Changes to a minibinder against a Planctomycetia nucleoid-associated protein

The target was a nucleoid-associated protein from Planctomycetia.

Target sequence: MFGSLKNIGALTSLLGKREQIAKSVEKVLATLDQRRITVNAPDGSVTVVANGKSQVVSVSLAPAALAAAGSDEQARAALERTIAGAMAAAQVRAMEIARQEAQKEADALGVPELLSSIPGLIKK

Starting minibinder sequence: SKEEKAELNAMIAEFKEDVKELTPKELEIVLEAVQLLRDIKLAFRGVSEKEYKKMAKEEGEENPIVLHTHYHDNLYAVALAELKKKLAQ

Backbone model:
Amino acid sequence: MFGSLKNIGALTSLLGKREQIAKSVEKVLATLDQRRITVNAPDGSVTVVANGKSQVVSVSLAPAALAAAGSDEQARAALERTIAGAMAAAQVRAMEIARQEAQKEADALGVPELLSSIPGLIKK
Amino acid sequence: SKEEKAELNAMIAEFKEDVKELTPKELEIVLEAVQLLRDIKLAFRGVSEKEYKKMAKEEGEENPIVLHTHYHDNLYAVALAELKKKLAQ
């Protein structure tokens, strides 16, 4: 990012697009709020849904997994770990999707480097 | 991580060199642009700068947004502080 900021003319051009950028940001955030990311645990015991802003929207438990957890402490602990893992995975995937949607808008604005980290020189 | 911190320090040093000879008007342009970019980047994490600072203070890296964002946001914060310092001179 700072490498792309060395040219004052480019920075001035960026600032001239401020209102277009603001509209694009609003559009992306609205899209992300409506986006749904579903993570299913490998064993089918847990389903987690998050939105594109990495907020968990729902957690669903398979009836068989819930029943086993109710009668077996090891099964309960395993279910709890599976829930935490699925929630983390859903949030990480949401962050990647958000990055992708934002990059599409940056490309459409003609400023593909807009979302490069400040280490845009490092090619993130 | 150590590699990320070394990269951060190198970028901060490059930034300080890049802005070293800028006029006050040019520094103002860079400041506004960097602030805009920080706001955009945080907005795509679903947060304002105020909300992010609160999350970072209260939850730290246990919050996934903070964990994923902290490295890059710190670079913006340092850059803005340097620009404000130079403009005060």

All structures, and every judgment of whether a change strengthened, weakened or maintained binding, were computed rather than measured.

The first round made the binder changes F15W, I40R and F44I, and the variant ranked far lower than the starting design. Originally, F15 lay against target F2, I40 against target I21 and V25, and F44 against target V25, V28, A102 and L115. The variant could not be placed reliably. A charged arginine facing this hydrophobic surface was a plausible cause, but the three effects could not be separated.

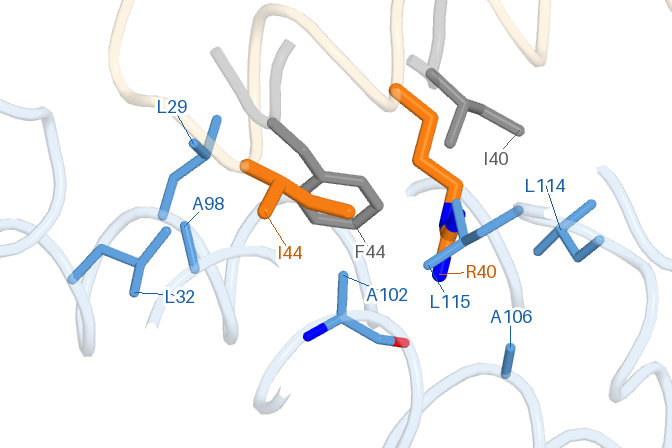
Binder F44I and I40R, overlaid on the earlier pose near target L29, A102 and L115, with old side chains gray, new ones orange and target residues blue. These views use one predicted model apiece and draw its polar contacts as dashes; the discussion ignores those that don't recur across predictions.

Round 2 tried F44Q on the starting design, and weaker binding was predicted. The glutamine left the hydrophobic cluster held by the phenylalanine and rested against target R99. New contacts elsewhere, including a salt bridge from binder E51 to target K53, did not compensate, suggesting that position 44 needed a nonpolar side chain.

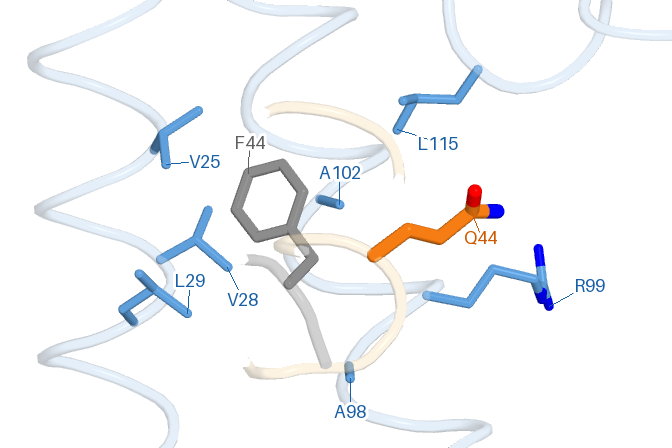
Binder F44Q with target V25, V28, R99, A102 and L115.

A33F, in round 3, was computed to be highly unfavorable. The alanine had fitted against target L11, whereas the phenylalanine variant had no dependable binding orientation. The large ring probably needed more room than this close approach allowed.

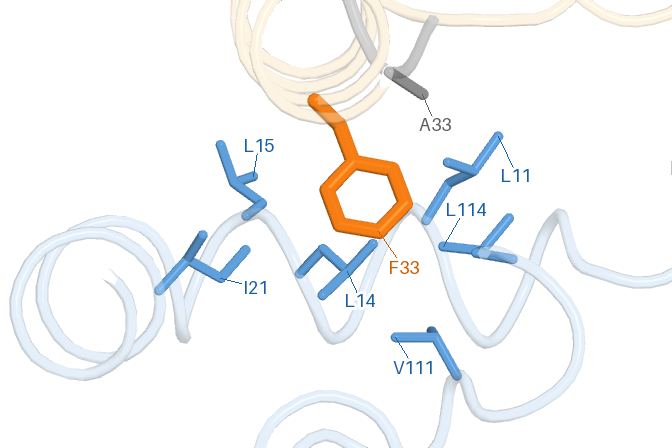
Binder A33F beside target L11, L14 and L15.

In round 4, I40L ranked lower than the starting design. Isoleucine had touched target I21 and V25, but with leucine the modelled complex was too uncertain to assign contacts. The two residues have the same size and similar hydrophobicity, so the position of the side-chain branch may have mattered.

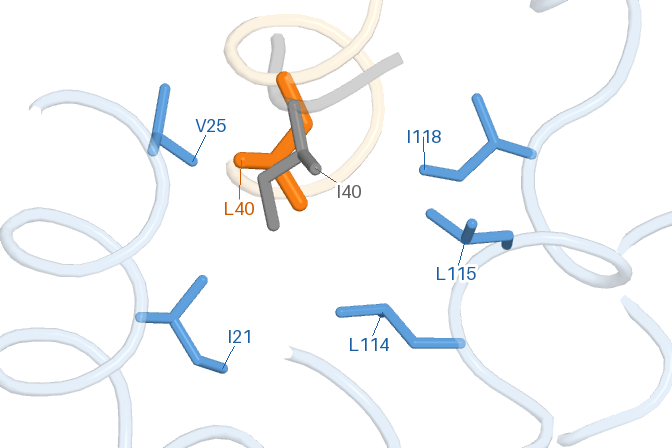
Binder I40L among target I21, V25, L114 and L115.

Round 5 introduced I40V, which was predicted to bind more tightly. Valine kept the contact with target I21 and exchanged V25 for L114. The binder shifted, bringing its F15, K41 and A43 against target I122, L115 and V25, respectively, while its H72 left target P119 and its L75 left target F2. Valine branches next to the backbone like isoleucine but is shorter, which may have allowed this new seating. This variant became the best design so far.

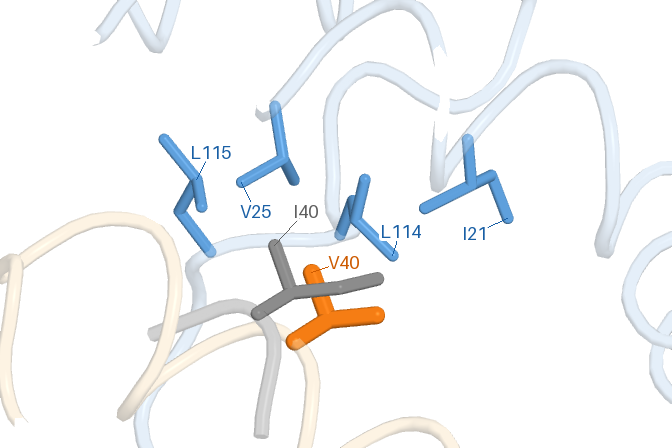
Binder I40V with target I21, V25, L114 and L115.

Adding K41F to that design in round 6 lowered its rank. The lysine had leaned on target L115 and S116 and hydrogen-bonded to the S116 backbone. Phenylalanine, whose side chain cannot make that bond, met target G120 instead. The binder moved again and its V40 lost target I21 and L114, so the lysine may have helped hold that particular arrangement.

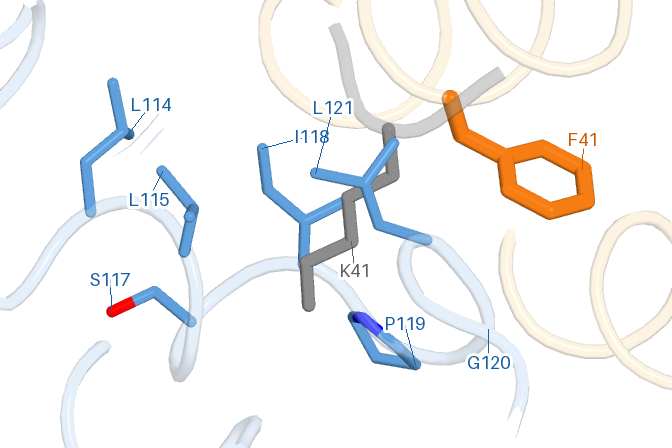
Binder K41F near target L115, I118, G120 and L121.

Round 7 combined E14Q, A33K and H72T, and much weaker binding was predicted. Binder E14 had formed a salt bridge with target K123, A33 had touched target L11, and H72 had no consistent partner. No reliable complex emerged afterward. Losing the charge pair or pointing a lysine at nonpolar residues could each have contributed.

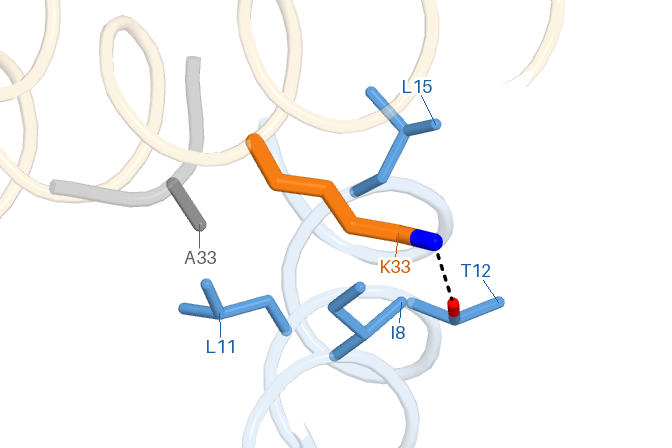
Binder A33K facing target I8, L11, T12 and L15.

With E32S, A33T and A43S, the round 8 variant ranked far higher than the best design so far. S32 stayed against target L15 but gave up the glutamate's salt bridge to target R18. Position 33 switched from target L11 to F2, and S43 only grazed target V25 and L29, where alanine had rested on V25. The binder repositioned, with its L8 reaching target P119 and its F15 and V34 reaching target F2. This round alone could not assign credit, and all three changes were carried forward with I40V.

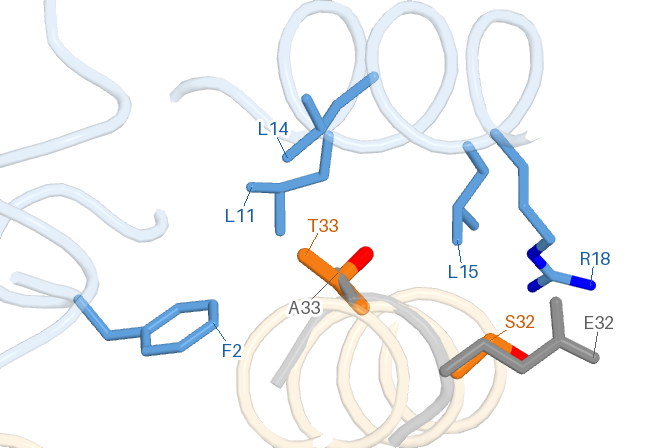
Binder A33T and E32S with target F2, L11, L15 and R18.

Round 9 applied K41R, R45N and H72V, a combination computed to be strongly unfavorable. In the new arrangement, binder K41 lay along target I118, G120 and L121. Binder R45 and H72 hydrogen-bonded to the target backbone at G120 and S117, respectively. After the changes, R41 only brushed target I118, and N45 and V72 had no lasting contacts. The loosened hold on this target loop probably explained the drop.

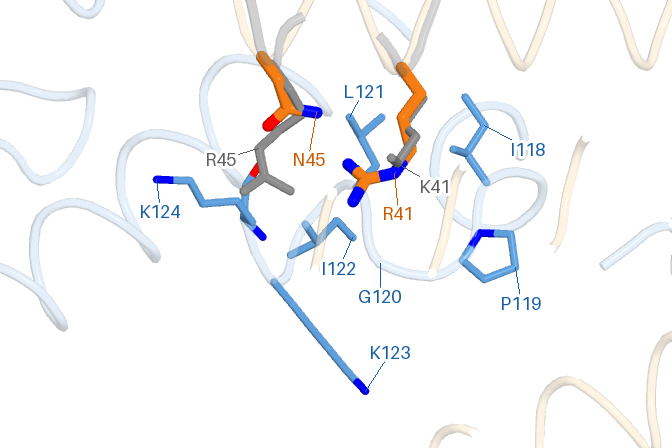
Binder K41R and R45N alongside target residues I118 to K124.

L22H left the ranking about the same in round 10 and was not kept. This binder loop residue went from touching target L5 and I8 to touching K6 and I8. Binder F15 and T33 lost target F2, and binder D18 lost target L5, which suggested that these contacts were dispensable in this variant.

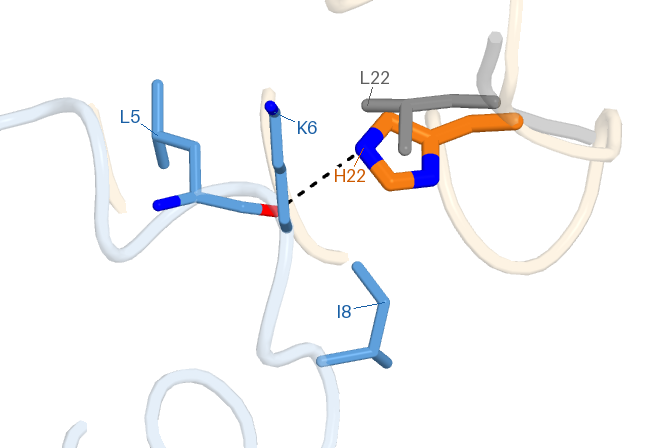
Binder L22H next to target L5, K6 and I8.

The round 11 variant carried K16E, T33A and V34I and was predicted to bind far more weakly. Position 16 made no persistent target contact with either side chain. T33 and V34 had both touched target F2, whereas A33 turned to target L11 and I34 to target L121. Binder L37 and L75 also lost F2, pointing to broadly disrupted packing around that target ring, although no single change was isolated here.

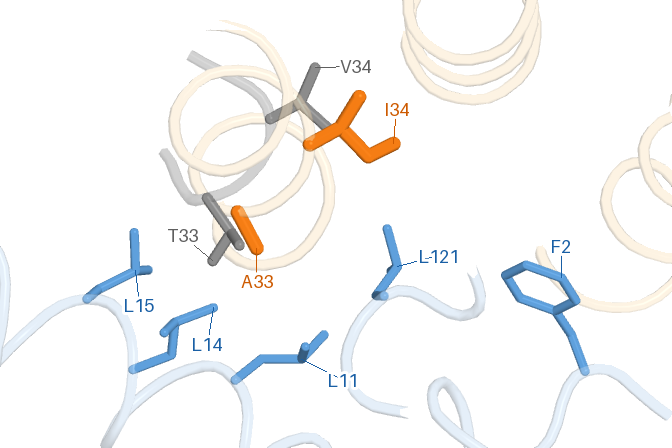
Binder T33A and V34I with target F2, L11 and L121.

Round 12 restored the original glutamate through S32E, and the design ranked lower. The contact with target L15 persisted and the salt bridge to target R18 returned, but binder L8, L22 and T33 lost target P119, I8 and F2, respectively. Serine therefore contributed to the best design so far, perhaps because its small size suited the overall fit more than the charge pair helped it.

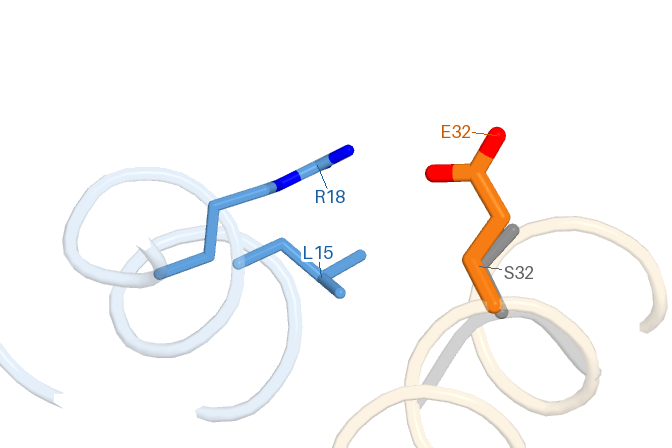
Binder S32E beside target L15 and R18.

F44L, H68M and H72V together ranked far lower in round 13. F44 had spanned target V25, V28, L29, L121 and I122, while the smaller leucine reached only V25 and V28. M68 lost the histidine's contacts with target P119 and G120, V72 lost those with target S117 and I118, and the binder shifted. Each change removed contact with the same region of the target, so any of them might have contributed.

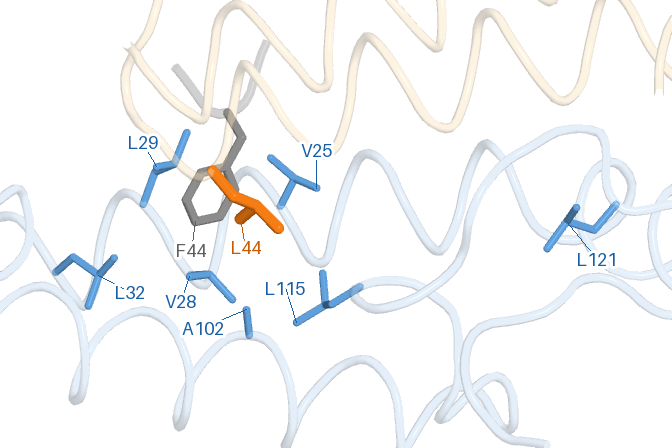
Binder F44L among target V25, V28, L29 and L121.

Round 14 tested T33A alone, which was computed to be very unfavorable. Alanine touched target L11 and L15 in place of F2, while binder L8 lost target P119 and binder K41 lost target I118. Threonine thus mattered in this design. Given the earlier phenylalanine result, a compact branched side chain may have set the spacing between the proteins. Its own F2 contact was an unlikely full explanation, having disappeared in round 10 without evident cost.

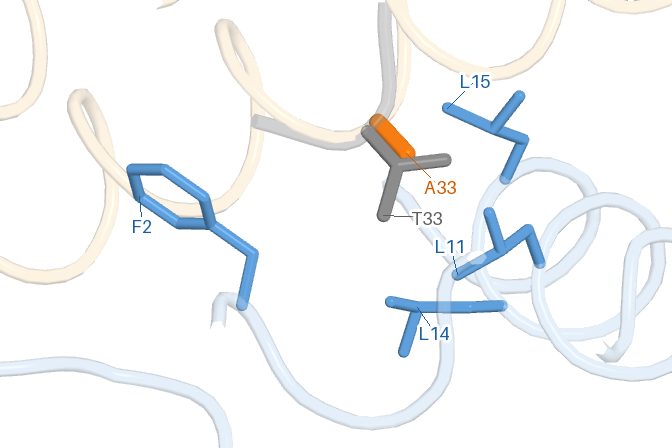
Binder T33A with target F2, L11, L14 and L15.

Predicted binding was essentially unchanged by V19L in round 15. Leucine settled against target L5, which valine had only skimmed, and binder T33 lost target F2. The added hydrophobic contact brought no net benefit, and the round 8 design remained the best so far.

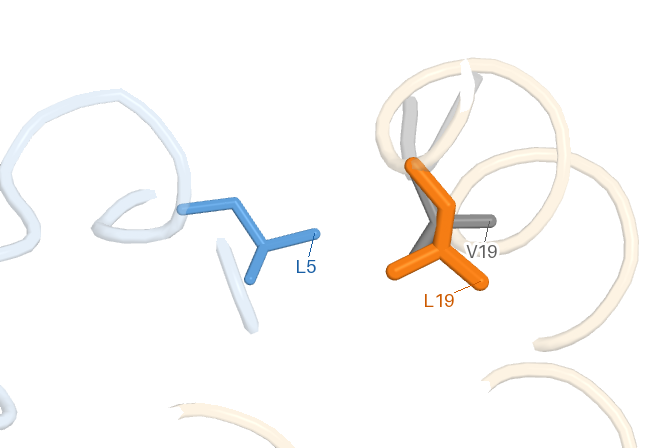
Binder V19L next to target L5.

In round 16, E26L sent the design far down the ranking. The glutamate had rested against target I8, and the leucine variant gave no trustworthy placement. The contacts did not explain this, since leucine would ordinarily suit a nonpolar neighbor.

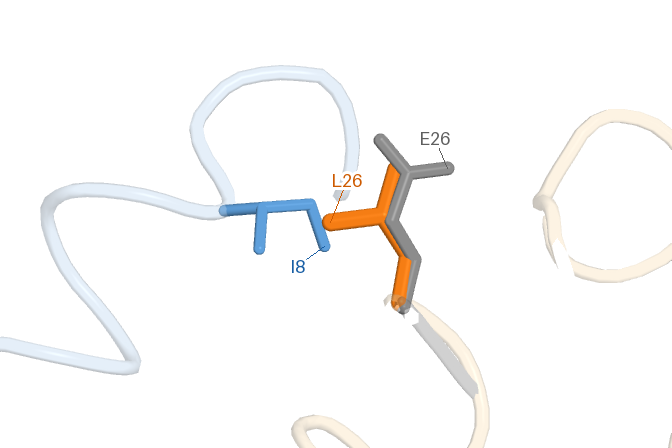
Binder E26L, overlaid on the earlier pose, beside target I8.

L36I, the change in round 17, was predicted to weaken binding greatly. Both side chains touched target L15 and R18, and binder L22 lost target I8, a small difference that did not account for so large a drop. Isoleucine's branch near the backbone may have fitted this helical position poorly.

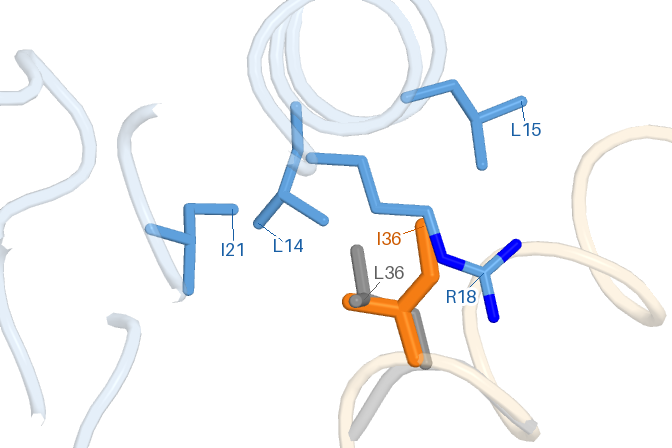
Binder L36I with target L14, L15, R18 and I21.

Round 18 made K41F in the round 8 design, and tighter binding was predicted. The ring kept the lysine's partners, target I118, G120 and L121. Binder F44 gained target A102, and binder R45 added a hydrogen bond to the target L121 backbone. Binder D18 and L22 lost target L5 and I8, and binder H72 lost its bond to target S117. The same change had been unfavorable in round 6, when the lysine made a backbone hydrogen bond. Here it faced a largely nonpolar patch without such a bond, which probably favored the ring. The change was kept.

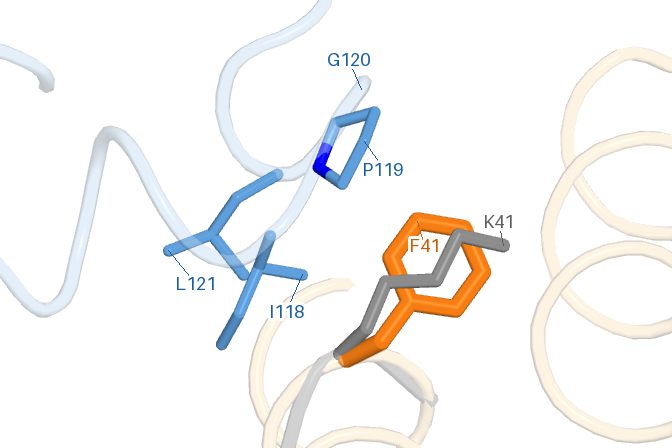
Binder K41F against target I118, P119, G120 and L121.

The best design overall came from round 18 and carried E32S, A33T, I40V, K41F and A43S. It ranked far higher than the starting design, and its interface was predicted with confidence.

Final sequence: SKEEKAELNAMIAEFKEDVKELTPKELEIVLSTVQLLRDVFLSFRGVSEKEYKKMAKEEGEENPIVLHTHYHDNLYAVALAELKKKLAQ

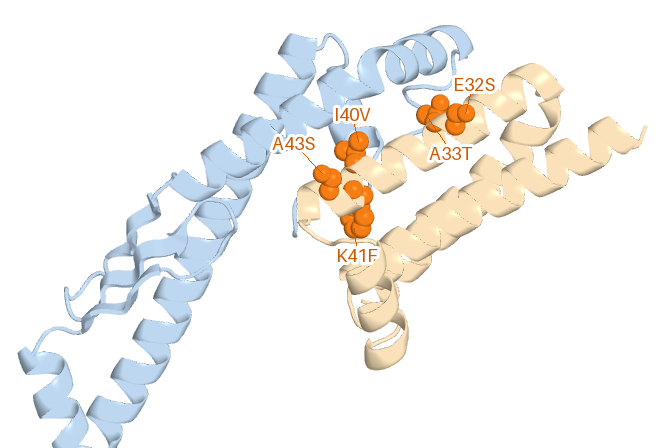
The whole final complex, with the target pale blue, the binder pale orange and side chains that differ from the start as orange spheres.

The predictions favored a mostly hydrophobic interface carried by the binder's second helix. They preferred phenylalanine at position 44, spanning target V25, V28, L29, A102, L121 and I122, and at position 41 once it faced target I118, G120 and L121. Binder R45 hydrogen-bonded to that loop's backbone, while binder L8, M11, H68 and Y71 surrounded target P119. Binder F15, V30, V34 and L75 supplied nonpolar packing around target F2. Compact side chains were favored at three positions: serine at 32, threonine at 33 and valine at 40, although T33 had no steady target contact in the final model. Leucine was preferred at 36 and glutamate at 26, while A43S was never tested alone.

The predictions disfavored a bulky ring or a return to alanine at 33, glutamine at 44, leucine at 26, and combinations that stripped contacts from the target loop. Even exchanging leucine and isoleucine was costly at 36 and 40. Restoring a salt bridge at 32 or adding packing at 19 did not improve predicted binding, and the value of a side chain depended on how the whole binder sat against the target.